Minibinder variants against a DinB family protein

The site on this DinB family protein from Candidatus Thorarchaeota posed a mixed chemical problem: aliphatic and aromatic side chains on its helices lay beside histidines and loops bearing prolines and charged groups. A binder had to cover the nonpolar surface while leaving the polar groups either a partner or access to water.

Target sequence: MIGLVPSWFREKLIQAHENQRAHLHYVLKDLTNDELIKEVTNEEYSRSIAGLVMHIGTAETYWFHKANNSIGPPVIADTFDEVLSRINENTEKITKILKKCPEEQLRLIPPKDGGPSIAWAALRTSQHGIYHTGQIAKIRRMIGTSELPPDPENLWGKAVDSTLDVIRILIDER

Starting design, a 66-residue minibinder: MSFIVAAIKYELGVLDENVPAEELEPADRKKYRALQQKTEDLVADGKNPKKVRKSLAALIKHVMSI

Predicted starting complex, target first:
């Protein structure tokens, strides 16, 4: 009998991604184009909410490429609606990969000489999305023109907790 | 400022901070620096957003191939 991955583990990886997206969409709600493109740092390359969202998507294309499961080109687009469309496409492709990938790609430790595993790429990009969503929330509060609504569902906590669920399963699988 | 120029500036900064250019093999570093400079010049010029997008895409594709 081929080694079994719990039927619910793939769902936990997908849930971590979806919870990260739910938090991201919450933080982006009702932002205007002026707020999205506003630069808030004096670093050599400025930071904007629009740039952070493109970066979240581009990092997903990078890590899944390194995991030998390309989901397409970097998220580079001419409008924020196009960026969101590309982000949605990334979710669809990541979900499909997670549902169908070989069980050996569900290990946290990457295959020898093969770069990161699919589970590693999925976890890394979910955590990465949570991190940058926090930066987006901070920039939104710094701009101050569109109030960030209350979060009664604790979307941040759900996103973080779902990545911890994945990590615990991977550790127990050892 | 156009959306694409604002959004692309951030990714250029990310690449500059995270790509260890001086640790790349010489050919990879040369190509990286050329694409980086081209993209920075196009952003500074500001006249052709489509060229900016294409140049950044090429830069990121090169990083992915390393």
């Amino acid at each position: 009998m081929i080694g079994l991955v719990p039927s619910w583990f793939r769902e936990k990886l997908i849930q971590a991604h979806e919870n990260q997206r739910a938090h991201l969409h919450y933080v982006l709600k009702d932002l205007t184009n002026d707020e999205l493109i506003k630069e808030v740092t004096n670093e050599e390359y400025s930071r904007s909410i629009a740039g952070l969202v493109m970066h979240i998507g581009t990092a997903e294309t990078y890590w899944f490429h390194k995991a030998n499961n390309s989901i397409g080109p970097p998220v580079i687009a001419d409008t924020f609606d196009e960026v969101l469309s590309r982000i949605n496409e990334n979710t669809e492709k990541i979900t499909k990969i997670l549902k169908k990938c070989p069980e050996e790609q569900l290990r946290l430790i990457p295959p020898k000489d093969g770069g990161p595993s699919i589970a590693w790429a999925a976890l890394r990009t979910s955590q990465h999305g949570i991190y940058h969503t926090g930066q987006i929330a901070k920039i939104r509060r710094m701009i101050g023109t569109s109030e960030l609504p209350p979060d009664p569902e604790n979307l941040w906590g759900k996103a973080v907790d779902s990545t911890l669920d994945v990590i615990r399963i991977l550790i127990d699988e050892r | 400022m156009s959306f694409i120029v604002a959004a692309i500036k951030y990714e250029l900064g990310v690449l500059d901070e995270n790509v260890p250019a001086e640790e790349l093999e010489p050919a990879d570093r040369k190509k990286y620096r050329a694409l980086q400079q081209k993209t920075e010049d196009l952003v500074a010029d500001g006249k052709n957003p489509k060229k900016v997008r294409k140049s950044l895409a090429a830069l990121i594709k090169h990083v992915m191939s390393i």

The binder met the target mainly through its first and third helices. All structures and changes in binding described here were predicted, not measured. Each variant was made from the best design so far, and residues belong to the binder unless marked as the target's.

1. Relative to the starting design, Ala6→Ser made the predicted interaction with the target weaker. Ala6, in helix 1, had rested against target Ile37, and the serine variant could not be placed reliably. A hydroxyl was probably a poor partner for that hydrocarbon side chain. Ala6 was kept.

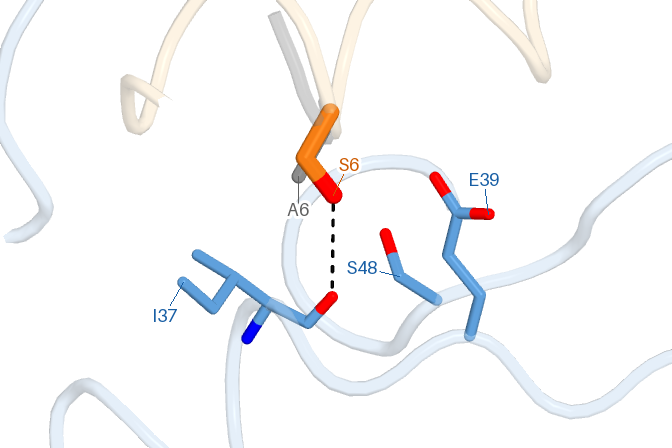
Ala6→Ser beside target Ile37, Glu39 and Ser48, with the old side chain gray, the new one orange and target residues blue. Only one of the repeated predictions is pictured each time, with dashes for its possible hydrogen bonds; some don't hold up in repeat predictions, and the text doesn't count them.

2. The Phe3→Ala variant, modelled in complex with the target, was seemingly a much weaker binder. Phe3, early in helix 1, had nestled among target Ile37, Ala50, Asp78, Thr79, Phe80 and Val83. With alanine, no dependable binding arrangement emerged. A methyl group presumably left this largely nonpolar pocket unfilled, and the phenylalanine stayed.

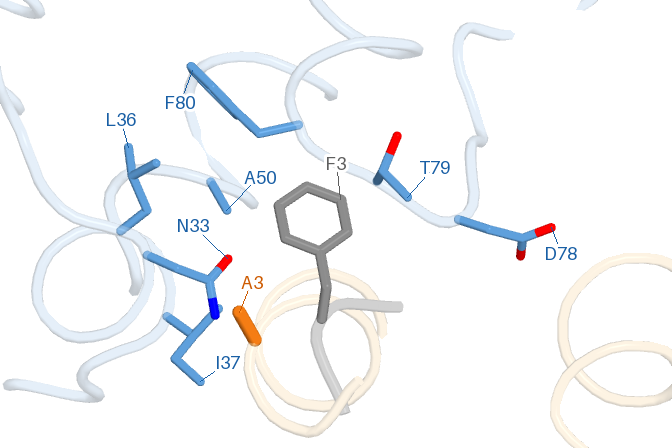
Phe3→Ala laid onto the earlier design's pose, near target Ile37, Ala50, Asp78 and Phe80.

3. For Tyr10→Ala, predicted affinity was compromised. The tyrosine had extended from helix 1 across target Arg47, Gly51, Leu52 and His55, and without it the binder's position was uncertain. A flat ring can lie close to a helix where glycine leaves room, and alanine probably could not cover that surface. Tyr10 was retained.

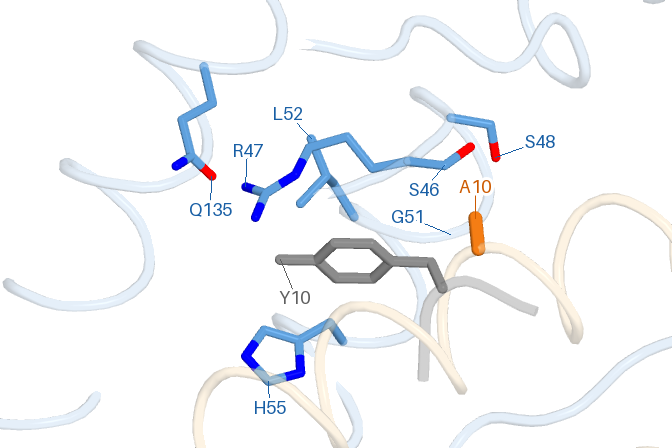
Tyr10→Ala with target Arg47, Gly51, Leu52 and His55.

4. The computed verdict on Ile60→Val + Ile66→Leu was improved binding. In helix 3, Ile60 had touched target Thr58 and Pro74, whereas valine touched target Pro74 and Ile76. The terminal residue 66 only grazed target Lys66 in either form. Elsewhere, Met64 gained contact with target Pro74, and Ile4 lost contact with target Ala77. The shorter valine may have let helix 3 settle better against the target loop, but neither mutation was tested alone. Both were carried forward.

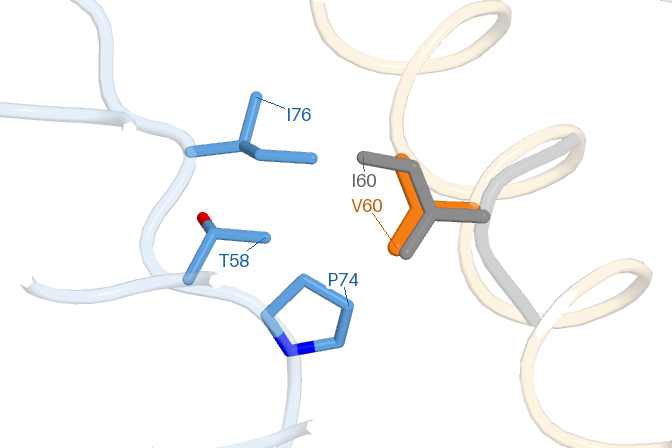
Ile60→Val with target Thr58, Pro74 and Ile76.

5. The Ala57→Val + Val60→Tyr substitutions reduced predicted affinity for the target. Val57 leaned on target Ile76, which alanine had scarcely reached. Tyr60 kept target Pro74 but exchanged target Ile76 for Thr58. Met64 lost its contact with target Pro74, while Glu11 gained packing against target His55. The bulky ring may have disturbed the seating of helix 3, although this pair did not separate the two effects. Neither mutation was kept.

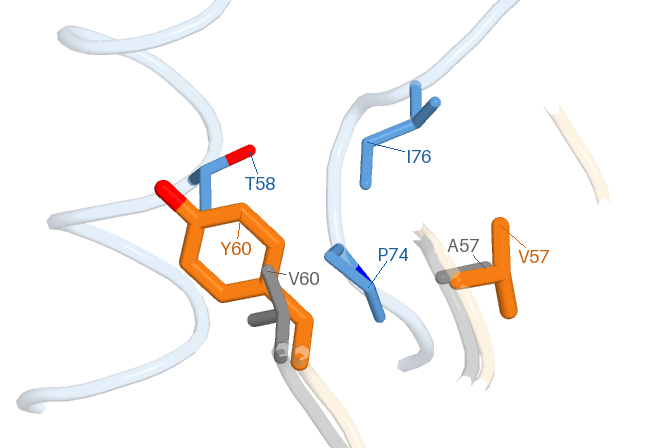
Ala57→Val + Val60→Tyr with target Thr58, Pro74 and Ile76.

6. Introducing Glu25→Ser + Ala57→Gln gave looser predicted binding. Loop position 25 had no lasting contact with the target before or after. Gln57 went beyond alanine's light touch on target Ile76, packing against it and hydrogen bonding to its backbone, but Val60 lost its own contact there. The new bond may not have repaid the cost of taking an amide out of water, or the loop mutation may have affected the binder itself. Both were dropped.

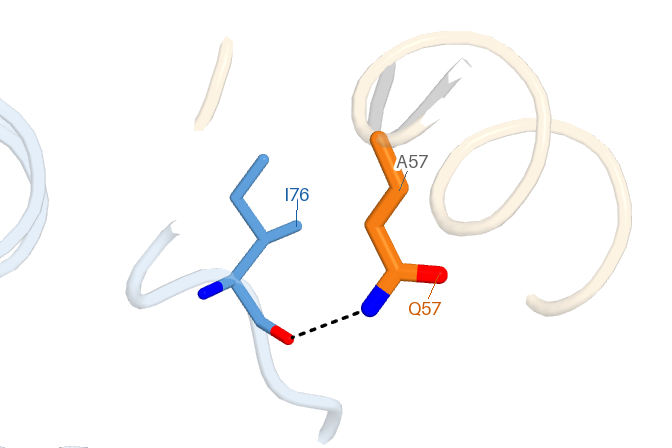
Ala57→Gln beside target Ile76.

7. Relative to the best design so far, Lys61→Ile made the modelled interaction much weaker. Lys61, in helix 3, had lain against target Pro74, and the variant had no trustworthy placement. Lysine can offer its methylenes to a proline ring while keeping its charge in water, an arrangement that the shorter, branched isoleucine probably could not copy. Lys61 stayed.

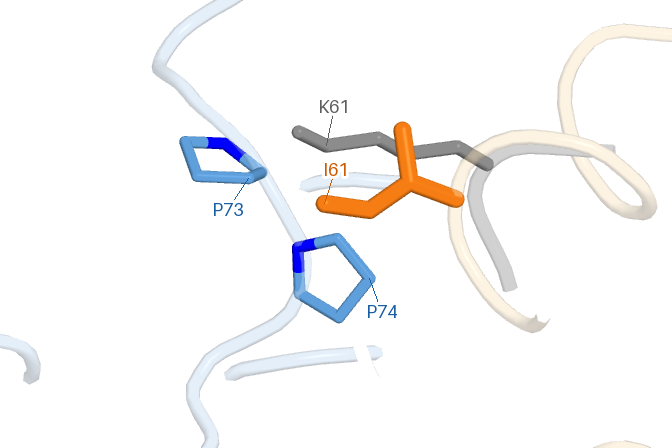
Lys61→Ile beside target Pro73 and Pro74.

8. Modelled with the target, the Tyr10→Trp + Asp16→Ile variant appeared to be a far weaker binder. Tyr10 had covered the patch around target Gly51 and His55, while Asp16, further along helix 1, had made no consistent contact. The new complex was too uncertain to read. The larger indole may not have fitted, though replacing an acid with a hydrophobic group could also have contributed. The pair was set aside.

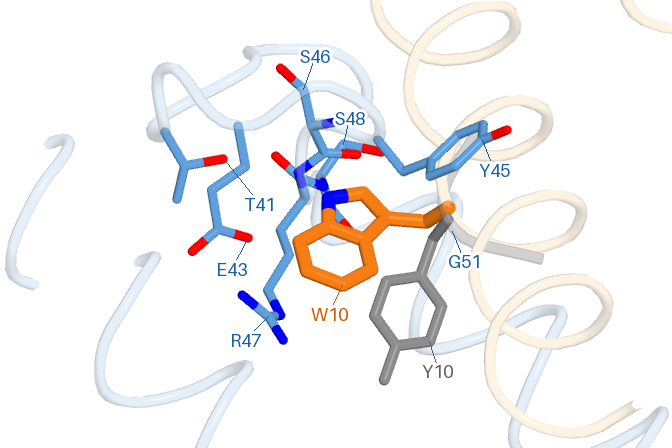
Tyr10→Trp laid onto the earlier design's pose, near target Tyr45, Arg47 and Gly51.

9. With Ala7→Leu, computed affinity was severely compromised. The methyl of Ala7 had fitted against target Ala50 and Met54, and the leucine variant found no well-defined position. Helix 1 probably approached the target too closely here to admit a larger side chain, even a nonpolar one. Ala7 was kept.

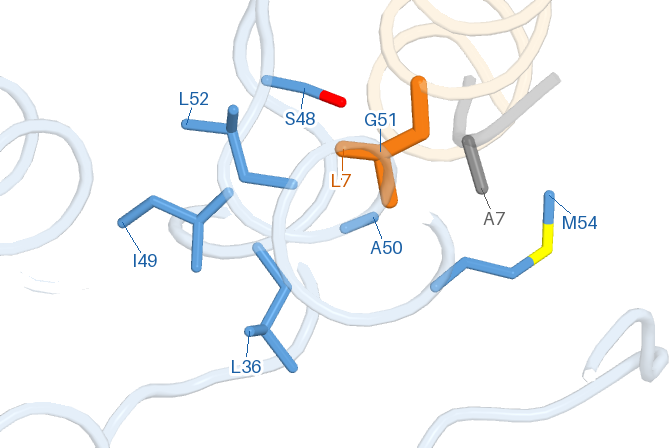
Ala7→Leu laid onto the earlier design's pose, near target Ala50, Gly51 and Met54.

10. The verdict on Tyr10→Phe + Glu40→Gly was reduced binding in the prediction. The binder adopted a different pose, with Phe10 against target Arg124, Gln127, His128 and Tyr131, in place of the tyrosine's patch around target Gly51. Position 40, in helix 2, held no stable contact in either design. Losing the hydroxyl may have changed where the ring sat best, or glycine may have loosened helix 2; the contacts did not settle which. Neither mutation was retained.

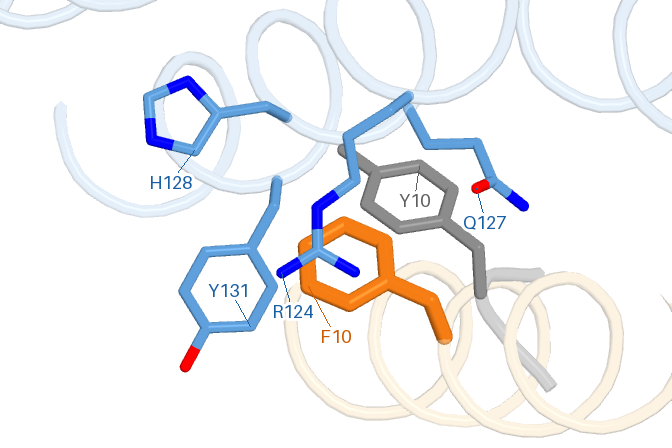
Tyr10→Phe with the old binder laid onto the new pose, near target Arg124, Gln127, His128 and Tyr131.

11. The Ile8→Ala substitution greatly enhanced predicted affinity for the target. Both side chains at this helix 1 position only brushed target Met54, and the contact with target Ile76 passed from Val60 to Ala57. These small shifts did not explain so large a gain. One possibility was that removing bulk let the binder's helices sit better against each other and the target. This variant became the best design so far.

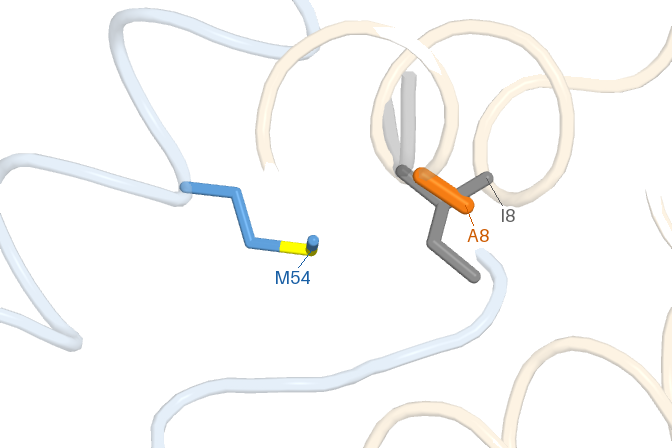
Ile8→Ala beside target Met54.

12. When Met1→Arg + Ala8→Ile was introduced, modelled binding became much looser. Met1, at the binder's amino terminus, had touched target Glu39. Arginine might have paired with that acid, but the variant could not be positioned with confidence. Restoring Ile8 undid the preceding mutation and was probably enough to explain the loss, leaving the effect of arginine unknown. Met1 and Ala8 stayed.

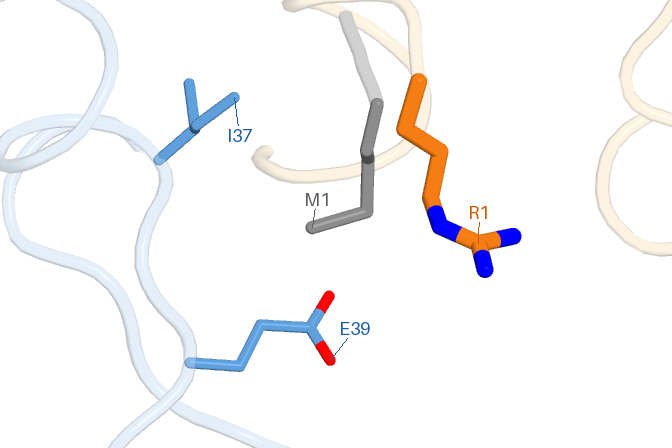
Met1→Arg beside target Ile37 and Glu39.

13. Compared with the best design so far, Arg53→Asn made the predicted interaction neither clearly stronger nor weaker. Arg53, in helix 3, had stretched along target Ile76, Ala77 and Asp78, forming a salt bridge with the acid. Asparagine still touched target Ile76 and hydrogen bonded to target Asp78, suggesting that a neutral polar partner sufficed. Arg53 remained in place.

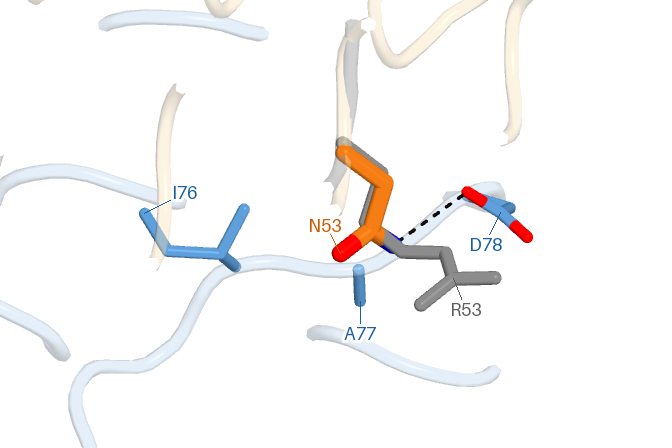
Arg53→Asn with target Ile76, Ala77 and Asp78.

14. The Ala57→Val variant, modelled on the target, was seemingly no different as a binder. Both residues rested on target Ile76. Val60 regained contact with that residue and Met64 reached target Thr61, without evident benefit. This tolerance pointed to Tyr60 as the likelier cause of the loss in variant 5, although position 8 had changed since. Ala57 was kept.

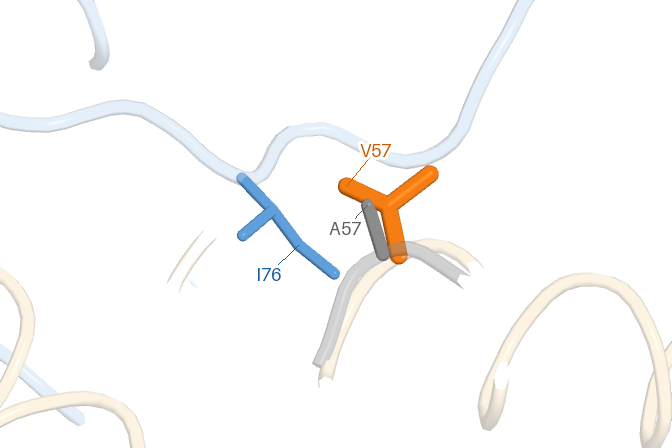
Ala57→Val beside target Ile76.

15. For Met64→Tyr, expected affinity was essentially unaltered. Met64, late in helix 3, had lain against target Tyr62, His65 and Pro74, with backbone hydrogen bonds to target His65 and Lys66. Tyrosine preserved these contacts, packed against and hydrogen bonded to target Thr61, and bonded to the backbone of target Thr58 and Tyr62. The added bonds may only have replaced those made with water. The mutation was not carried forward.

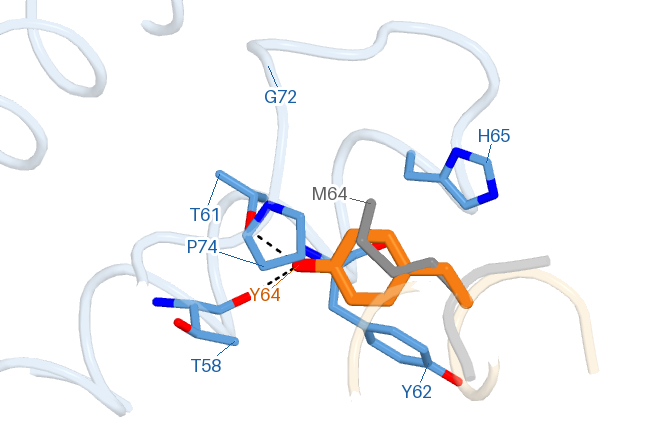
Met64→Tyr with target Thr58, Thr61, Tyr62, His65 and Pro74.

16. The modelled verdict on Ile4→Gln was reduced binding. In the best design so far, Ile4 of helix 1 touched target Met54, Ala77 and Asp78. Glutamine kept only the last and added a hydrogen bond to it. That bond apparently did not make up for the lost nonpolar packing, and Ile4 stayed.

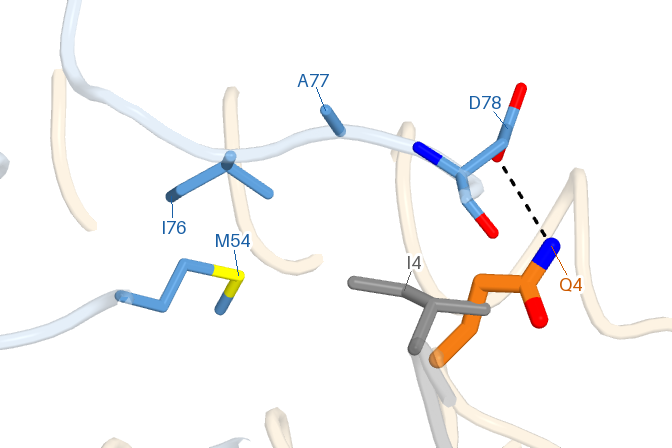
Ile4→Gln with target Met54, Ile76, Ala77 and Asp78.

17. The Ala7→Thr + Gly13→Trp substitutions sharply reduced computed affinity. Thr7 added target Gly51 to alanine's contacts, and Trp13 lay against target Tyr45, which glycine had hardly met. Phe3 gained target Ile37 and Ala77, and Arg53 bonded to the backbone of target Ile76. However, Ile4 lost target Met54 and Asp78, and Met1 lost target Glu39. Crowding at position 7 could have shifted helix 1, consistent with the leucine result, but the tryptophan could not be excluded. Both were dropped.

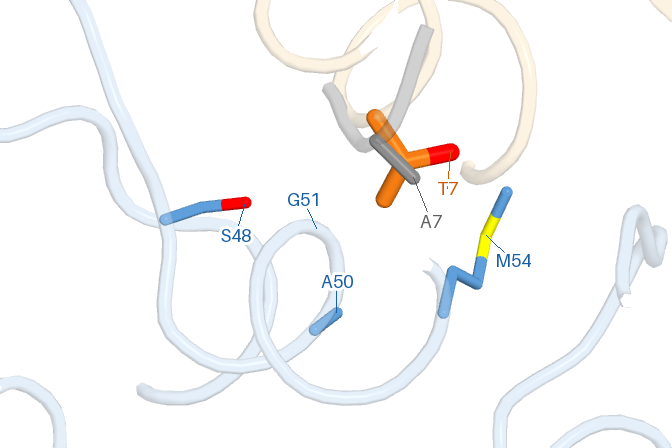
Ala7→Thr with target Ser48, Ala50, Gly51 and Met54.

18. On introducing Glu17→Asp, predicted binding held about steady. Glu17, in helix 1, had both packed against and hydrogen bonded to target Tyr45. The shorter aspartate kept the bond, lost the packing and sat near the like charge of target Glu44. Water may have screened that repulsion. Glu17 was retained.

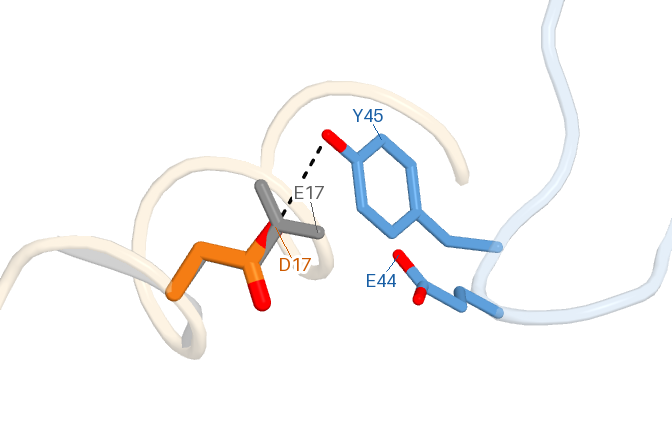
Glu17→Asp beside target Glu44 and Tyr45.

19. Relative to the best design so far, Ser2→Lys left the computed interaction about as strong as before. Either residue, in the loop preceding helix 1, only skimmed target Ile37. Val14 gained contact with target Tyr45 while Met1 lost target Glu39. Position 2 probably faced mostly solvent, which would suit both polar side chains. Ser2 stayed.

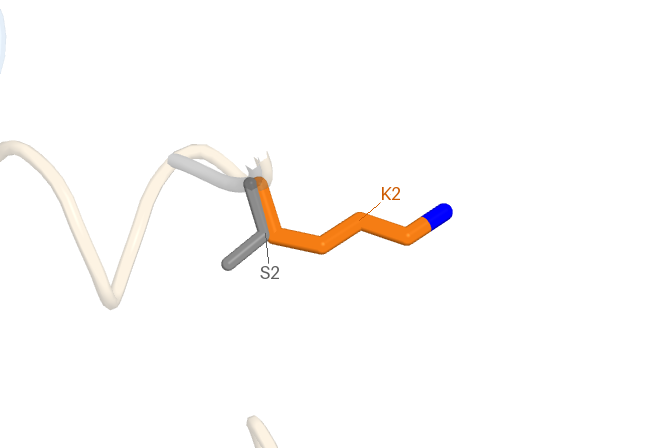
Ser2→Lys, with no target residue close enough to be drawn.

The best design overall was variant 11, which carried Ile8→Ala + Ile60→Val + Ile66→Leu. It was predicted to bind far better than the starting design, and its interface was modelled with confidence.

Final sequence: MSFIVAAAKYELGVLDENVPAEELEPADRKKYRALQQKTEDLVADGKNPKKVRKSLAALVKHVMSL

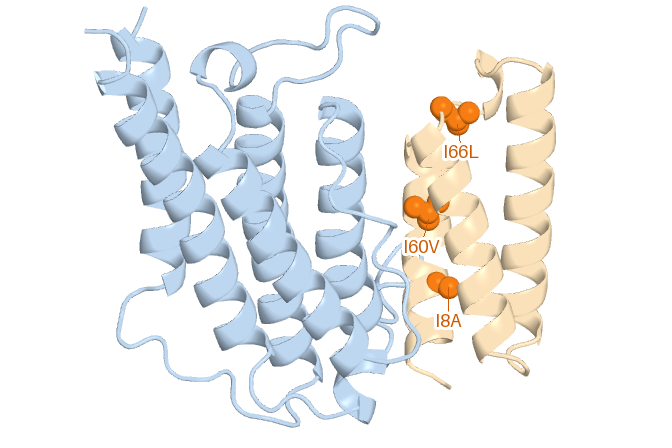
The whole final complex, with the target pale blue, the binder pale orange and the side chains that differ from the start as orange spheres.

On helix 1, the predictions favored large anchors interspersed with small residues. Phe3 occupied the pocket around target Ala50, Phe80 and Val83, Tyr10 covered target Gly51 and His55, and the nonpolar Ile4 reached target Met54 and Ala77. Alanine was preferred at position 6 against target Ile37, at position 7 against target Ala50 and Met54, and at position 8 on the fringe of the interface.

On helix 3, they favored a close fit to the target loop bearing Pro74 and Ile76, with alanine or valine at 57, lysine at 61 and valine at 60, the last adopted only together with Leu66. Arginine or asparagine at 53 served as a partner for target Asp78, and methionine or tyrosine at 64 suited target Tyr62 and His65.

The predictions disfavored removing either aromatic anchor, putting polar groups at 4 or 6, adding bulk at 7 or 8, and placing isoleucine at 61. Evidence from paired mutations also weighed against other rings at 10, glutamine at 57 and tyrosine at 60. Extra hydrogen bonds did not in themselves improve predicted binding, which seemed to depend more on side chains of suitable size over the target's nonpolar patches.